Fitting a small binder to a bacterial cytochrome c

A protein surface that mixes oily side chains with acidic ones poses an awkward problem. Burying the hydrophobic groups is favorable, but any carboxylate covered along with them loses its water and needs a new partner. The site considered here, on a cytochrome c from an Acidobacteriota bacterium, was such a surface, and the candidate was a helical minibinder of 70 residues.

Target sequence: MRVPSVVFMVMLLTAGPARAQEPQVFGDLAEVMRGILFPNSNILFDAQTNNPDDPVEAVEGDSTSERFANIYTGWEALENAAVALVESANLIELPRNCELNEEEAGRIGAPAPVEREDWQQYVAGLRAAGQRAYEWAQARVYDDFDVILMTGDVAEACSNCHGVYRDSYTDPPTPRCTPPAED

Starting binder: KRDIKAQLIRFAEKLLANPDFTEEQHALFQRALDYLKNNDLDPMQVADPEFRELLRRVKDEAGDVEPSDV

Backbone model:
């Protein structure tokens, strides 16, 4: 009996192909939007009025955030904000629960419909806008045209998805992440 | 504090005053100037793809002429 051969065959059978772990969803869609996309988009939009070659210093204070307010400023802050947009596209590709409005008590939040073609197109648009913002920030060249083109690309990417999947003020309100009617 | 709308308006006016551009180029620059005068440049307005296309074309056609601050 060849024990080494049996152990080798068992090890080959137990080392299946699914070695990589699937990405885990931690936060819901609203938390990703509010915690990551919203503040970083605002950093990019501020470049229209604040030239990163001469960054405006925040007033320092006693809290931790206030003590460190001026560590990462100017072009580096814009580059970091663009990275946050690109990485957030990866986060919203995953089927995160959408927050339901509070008036639908007892409903469990539905996962974002990430398998839909239009969802995938909006995510690709966000990724592309973030990548263009990153390239713009990396160039370290401030031009009035380019900053408007960059911020407009970001704003359009947000608006395209929000125009379909953000909650509505209709009566009754449409919950977040509700796919368009088929017809 | 930057006034990017006023700077772009002055740049479009500089391009329109330059006789070396063709009549077609001046028509493009005039459309951009008219848009800038009639619209604000907040994030919702700059999301307009028509506006961004006008600006991109103006930049491309303007070539080496650069904006200047006043």
């Amino acid at each position: 009996m060849r024990v080494p051969s049996v152990v080798f065959m068992v090890m080959l059978l137990t080392a299946g192909p699914a070695r990589a772990q699937e990405p885990q969803v931690f936060g819901d869609l609203a938390e990703v939007m509010r915690g990551i996309l919203f503040p970083n988009s605002n950093i990019l939009f501020d470049a229209q009025t604040n030239n990163p070659d001469d960054p405006v210093e925040a007033v320092e204070g006693d809290s931790t955030s206030e003590r460190f307010a001026n560590i990462y400023t100017g072009w580096e802050a814009l580059e970091n904000a663009a990275v946050a947009l690109v990485e957030s596209a990866n986060l919203i590709e995953l089927p995160r629960n959408c927050e339901l409005n509070e008036e639908e008590a007892g409903r469990i939040g539905a996962p974002a419909p990430v398998e839909r073609e239009d969802w995938q197109q909006y995510v690709a648009g966000l990724r592309a806008a973030g990548q263009r913002a990153y390239e713009w920030a990396q160039a370290r060249v401030y031009d009035d045209f380019d900053v408007i083109l960059m911020t407009g690309d970001v704003a359009e990417a947000c608006s395209n998805c929000h125009g379909v999947y953000r909650d509505s003020y209709t009566d009754p309100p449409t919950p977040r992440c509700t796919p368009p009617a088929e017809d | 504090k930057r006034d990017i709308k006023a700077q772009l308006i002055r740049f479009a006016e500089k391009l329109l005053a330059n006789p070396d551009f063709t009549e077609e180029q001046h028509a493009l620059f005039q459309r951009a100037l008219d848009y800038l005068k009639n619209n604000d440049l907040d994030p919702m307005q700059v999301a307009d793809p028509e506006f961004r296309e006008l600006l991109r074309r103006v930049k491309d056609e303007a070539g080496d002429v650069e904006p200047s601050d006043v």

Every structure and outcome below was computed, and none was tested in the laboratory. A script chose the mutations, applying them each time to the best design so far, called the incumbent. The starting binder had no reliably modelled position on the target.

Trial 1 made three mutations in the binder: isoleucine in place of Leu41, valine in place of Ala47 and valine in place of Leu55. The result was expected to be a weaker binder. All three introduced side chains that branch close to the backbone, which helices tend to tolerate poorly, but neither design had a dependable binding geometry from which to read a cause.

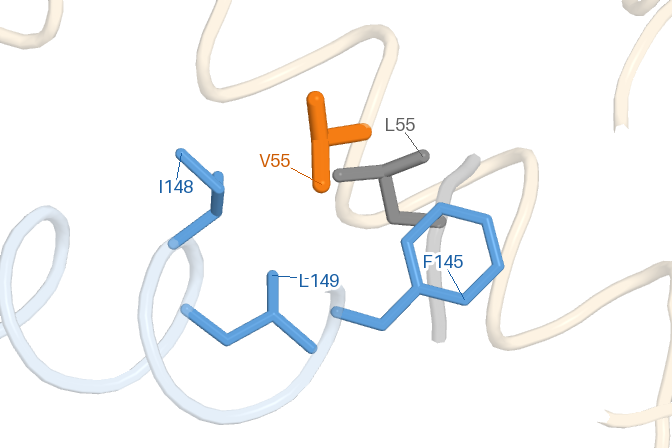
Valine in place of binder Leu55 near target Phe145, Ile148 and Leu149, with the old side chain gray, the new one orange and target residues blue. Each close-up shows one of several predicted models, with close polar atoms joined by dashes; only those that persist from model to model count as bonds in the text.

Trial 2 put asparagine in place of Arg2, in the binder's opening loop, and was about level by the score. Trading a long, positive side chain for a short, neutral amide left the placement on the target uncertain.

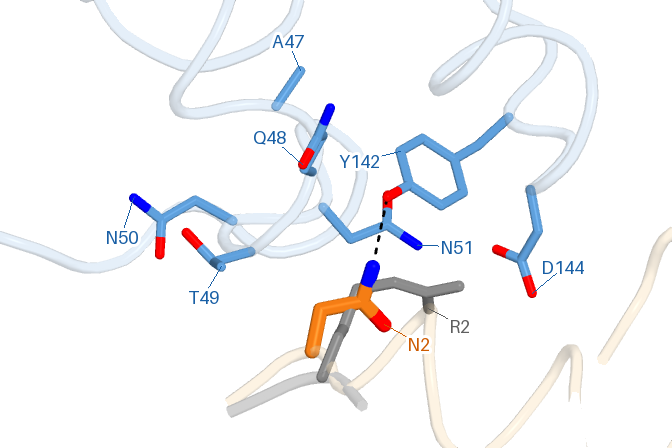
Asparagine in place of binder Arg2, with target residues including Thr49, Tyr142 and Asp144.

With histidine in place of Lys59, in the binder's fourth helix, trial 3 was inferior by the score. Histidine is shorter and mostly uncharged, so it may have been a poorer match for an acidic surface, although there were no trustworthy contacts to confirm this.

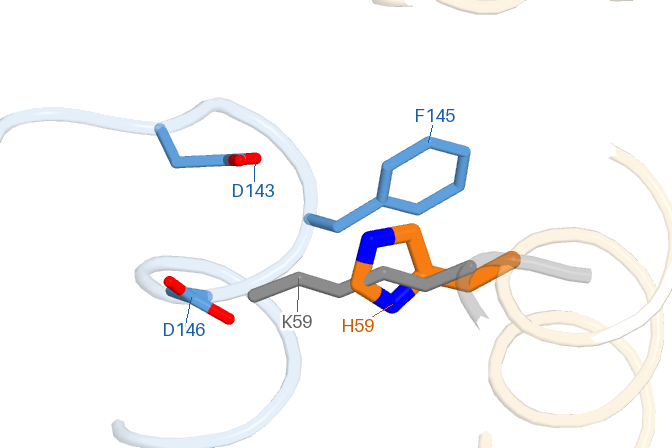
Histidine in place of binder Lys59, with target Asp143, Phe145 and Asp146.

Trial 4 tried isoleucine in place of Arg52, in the same helix, and was expected to be a weaker binder. It exchanged a positive charge for a branched hydrocarbon, but with both designs still loosely placed, no particular interaction could be blamed.

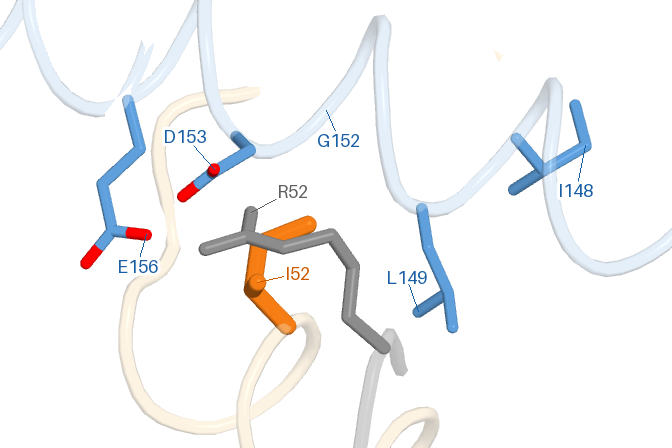
Isoleucine in place of binder Arg52, with target residues including Leu149, Asp153 and Glu156.

Trial 5 combined leucine in place of Arg2, glutamine in place of Ala47 and asparagine in place of Phe51. The score hardly moved. The loop became more hydrophobic and two helical positions more polar, yet no clear interface appeared, and opposing effects could have cancelled.

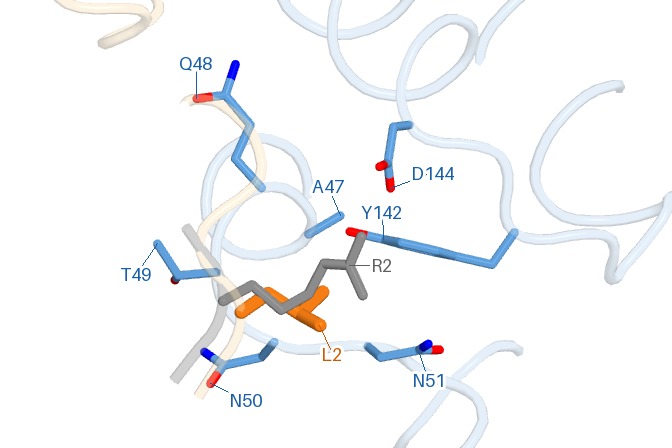
Leucine in place of binder Arg2, with target residues including Thr49, Tyr142 and Asp144.

Trial 6 placed histidine where the binder had Arg2 and was expected to be a stronger binder. The model now settled on a definite arrangement. His2 lay against target Thr49 and Tyr142, formed a hydrogen bond with Asp144, and made a backbone-to-backbone hydrogen bond with Thr49. A compact ring that can both pack and hydrogen-bond plausibly suited this spot in a way that arginine, asparagine and leucine had not. This design became the incumbent.

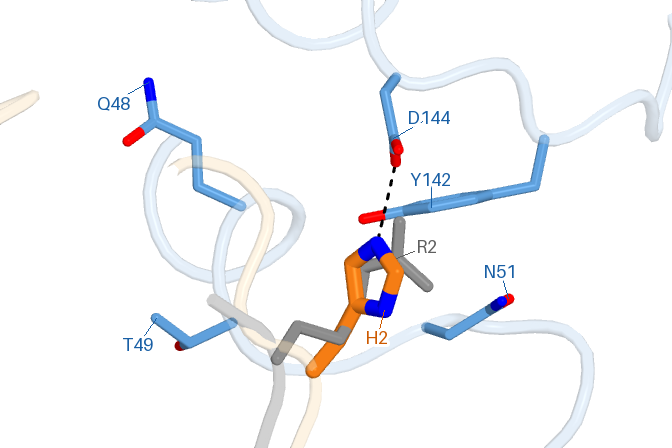
Histidine in place of binder Arg2, with target residues including Thr49, Tyr142 and Asp144.

Methionine in place of Arg52, in trial 7, was inferior by the score. In the incumbent, Arg52 rested against target Leu149, Gly152 and Glu156, hydrogen-bonded to the Gly152 backbone and formed salt bridges with Asp153 and Glu156. With methionine, the defined arrangement was lost. It could mimic the greasy stem of arginine but not the charged tip, which suggested that the tip mattered.

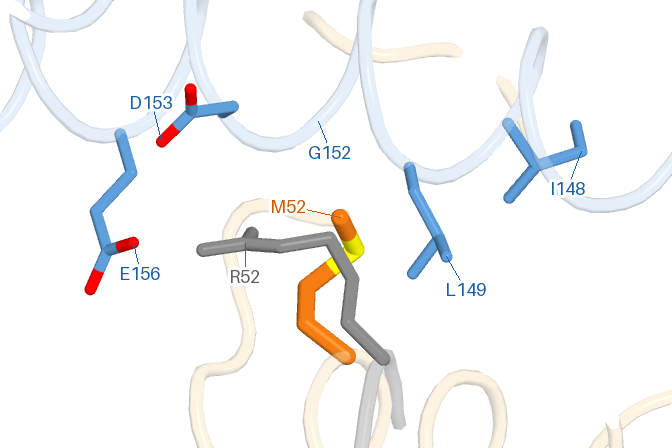
Methionine in place of binder Arg52, with target residues including Gly152, Asp153 and Glu156.

Trial 8 brought together arginine in place of Lys1, isoleucine in place of Leu41 and glutamine in place of Arg52, and was expected to be a weaker binder. Lys1 had touched target Thr49 and Leu41 had touched Ile148, but the variant had no reliable docking at all. Glutamine cannot form salt bridges, so the result fitted a need for charge at binder position 52, though the other mutations may have contributed.

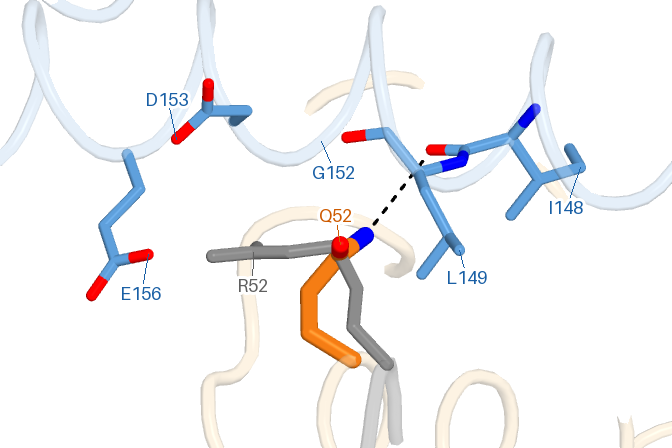
Glutamine in place of binder Arg52, with target residues including Gly152, Asp153 and Glu156.

In trial 9, leucine in place of Pro43, in the binder's third helix, was far superior by the score. Both residues leaned on target Phe45, so the recorded changes lay elsewhere. Binder Ile4 gained contact with target Gln48, and binder Pro49 with Glu156. Meanwhile Lys1 left target Thr49, Leu41 left Ile148, and Arg52 gave up its salt bridge to Asp153. Leucine may have covered the aromatic ring better, or freed the backbone to sit differently, but these contacts did not fully explain so large a gain. Leu43 joined His2 in the incumbent.

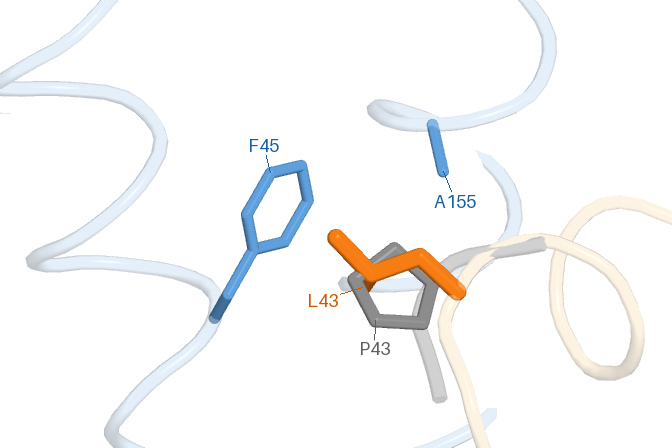
Leucine in place of binder Pro43, with target Phe45 and Ala155.

Trial 10 used glycine in place of the binder's Ala47 and was expected to be a weaker binder. The alanine had fitted against target Ala155 and Glu156, whereas glycine only grazed those residues and Gly152. Losing the methyl group probably loosened the packing, and glycine also tends to destabilize helices. Arg52 recovered its salt bridge to Asp153, which was not enough to compensate.

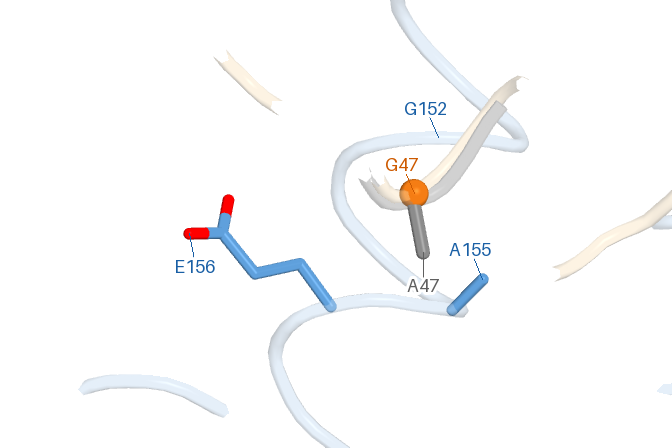
Glycine in place of binder Ala47, with target Gly152, Ala155 and Glu156.

Histidine in place of Gln7, in the binder's first helix, left trial 11 essentially tied with the incumbent. Either side chain merely brushed target Asp144, so little changed at the interface, and the mutation was not kept.

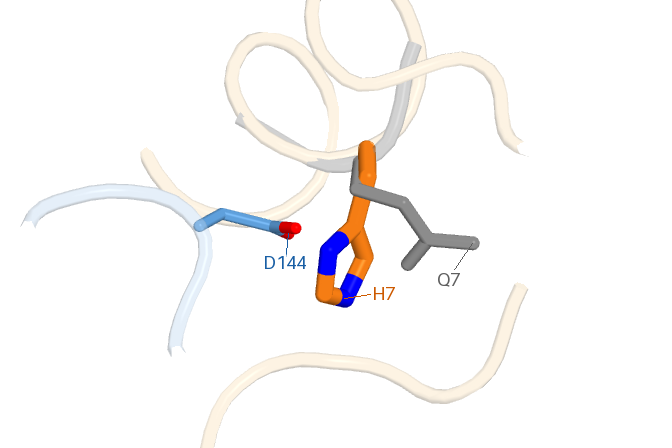
Histidine in place of binder Gln7, with target Asp144.

Trial 12 put leucine in place of Val58, in the fourth helix, and was inferior by the score. Leucine still met target Phe145, as valine had, but binder Leu8 lost its contact with Asp144. The extra bulk may have nudged the first helix away from the target.

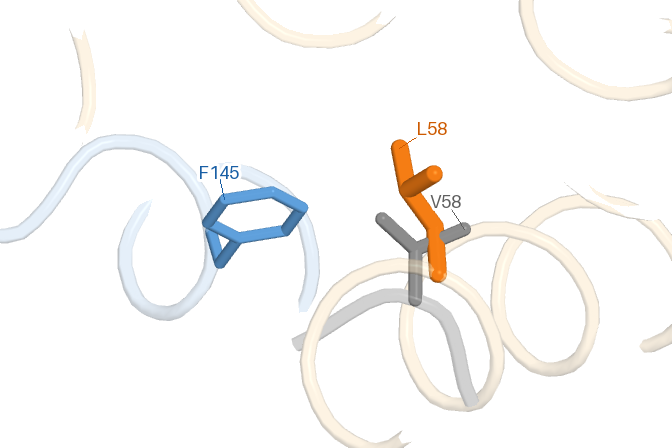
Leucine in place of binder Val58, with target Phe145.

Trial 13 combined histidine in place of Gln7, glutamate in place of Arg31 and glycine in place of Ala47. It was expected to be a weaker binder. Position 7 still only skimmed target Asp144, and position 31, in the second helix, had no consistent contact either way. Glycine again gave up the close fit against target Ala155 and Glu156. Having been unfavorable alone, it was the likeliest cause, although the charge reversal was never tested separately.

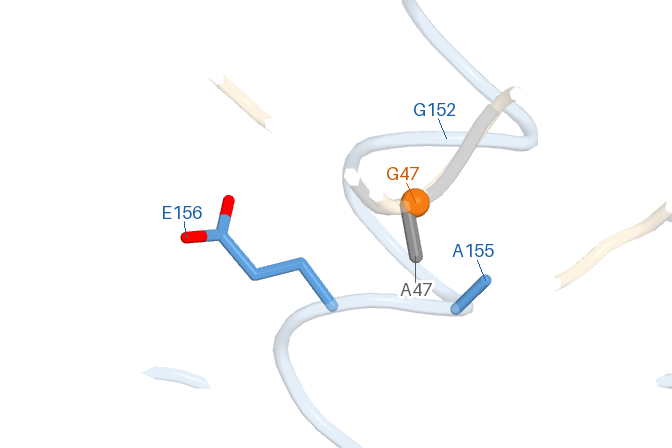
Glycine in place of binder Ala47, with target Gly152, Ala155 and Glu156.

For trial 14, valine in place of the binder's Gln45 gave about the same score. Although this position was in the third helix, close to Leu43, neither side chain made lasting contact with the target.

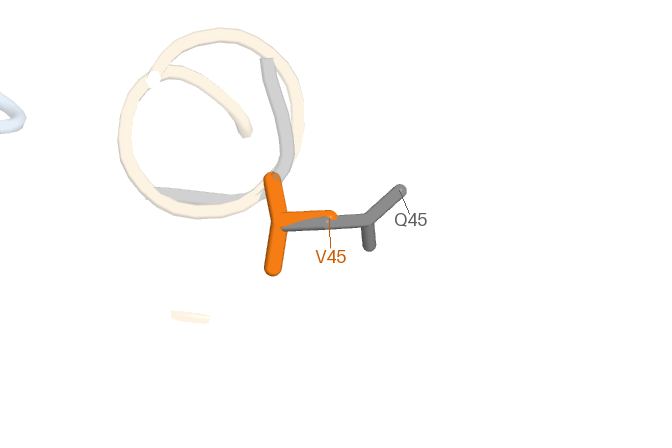
Valine in place of binder Gln45, with no target residue near enough to be drawn.

Trial 15 introduced histidine in place of Gln7, valine in place of Lys14 and threonine in place of Glu66, and was superior by the score. His7 now hydrogen-bonded to target Asp144, and Pro67, in the binder's tail, came to rest on Asp144 and Phe145. Positions 14 and 66 had no persistent target contact before or after. Removing a negative charge might have let the tail approach this acidic patch, but histidine alone had made no difference and the other two mutations were never isolated, so the gain belonged to the combination. All three were kept.

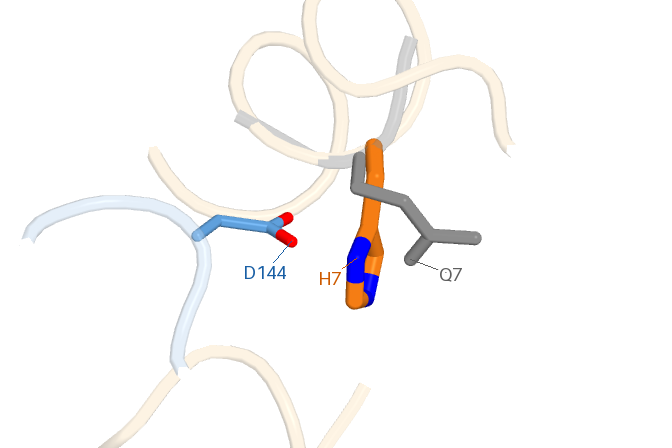
Histidine in place of binder Gln7, with target Asp144.

That design was the best overall, carrying His2, His7, Val14, Leu43 and Thr66. It was far superior to the start by the score, and its interface was predicted with confidence.

Final binder: KHDIKAHLIRFAEVLLANPDFTEEQHALFQRALDYLKNNDLDLMQVADPEFRELLRRVKDEAGDVTPSDV

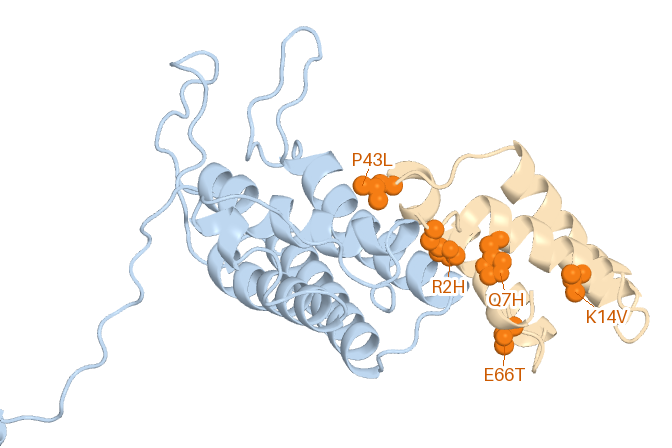
The final complex, with the target pale blue, the binder pale orange and the side chains that differ from the start as orange spheres.

For this target, the predictions favored a hydrophobic center bordered by partners for its acids. Target Phe145 was surrounded by binder Leu8, Phe11, Leu55, Val58, Lys59 and Pro67, while target Ile148 was covered by Ile4, Val46 and Leu55. Size appeared to matter: leucine was preferred to proline at binder position 43, against target Phe45, but valine to leucine at 58, and alanine to glycine at 47.

Around that center, the predictions favored histidine at binder position 2, beside target Thr49, Tyr142 and Asp144, with His7 offering another hydrogen bond to Asp144 only in combination with other changes. They also favored long, positive side chains in the fourth helix, where Arg52 paired with target Glu156 and Lys59 with Asp143 and Asp146. The changes to avoid were neutral replacements for those two charges, extra bulk at 58 and the loss of the methyl group at 47.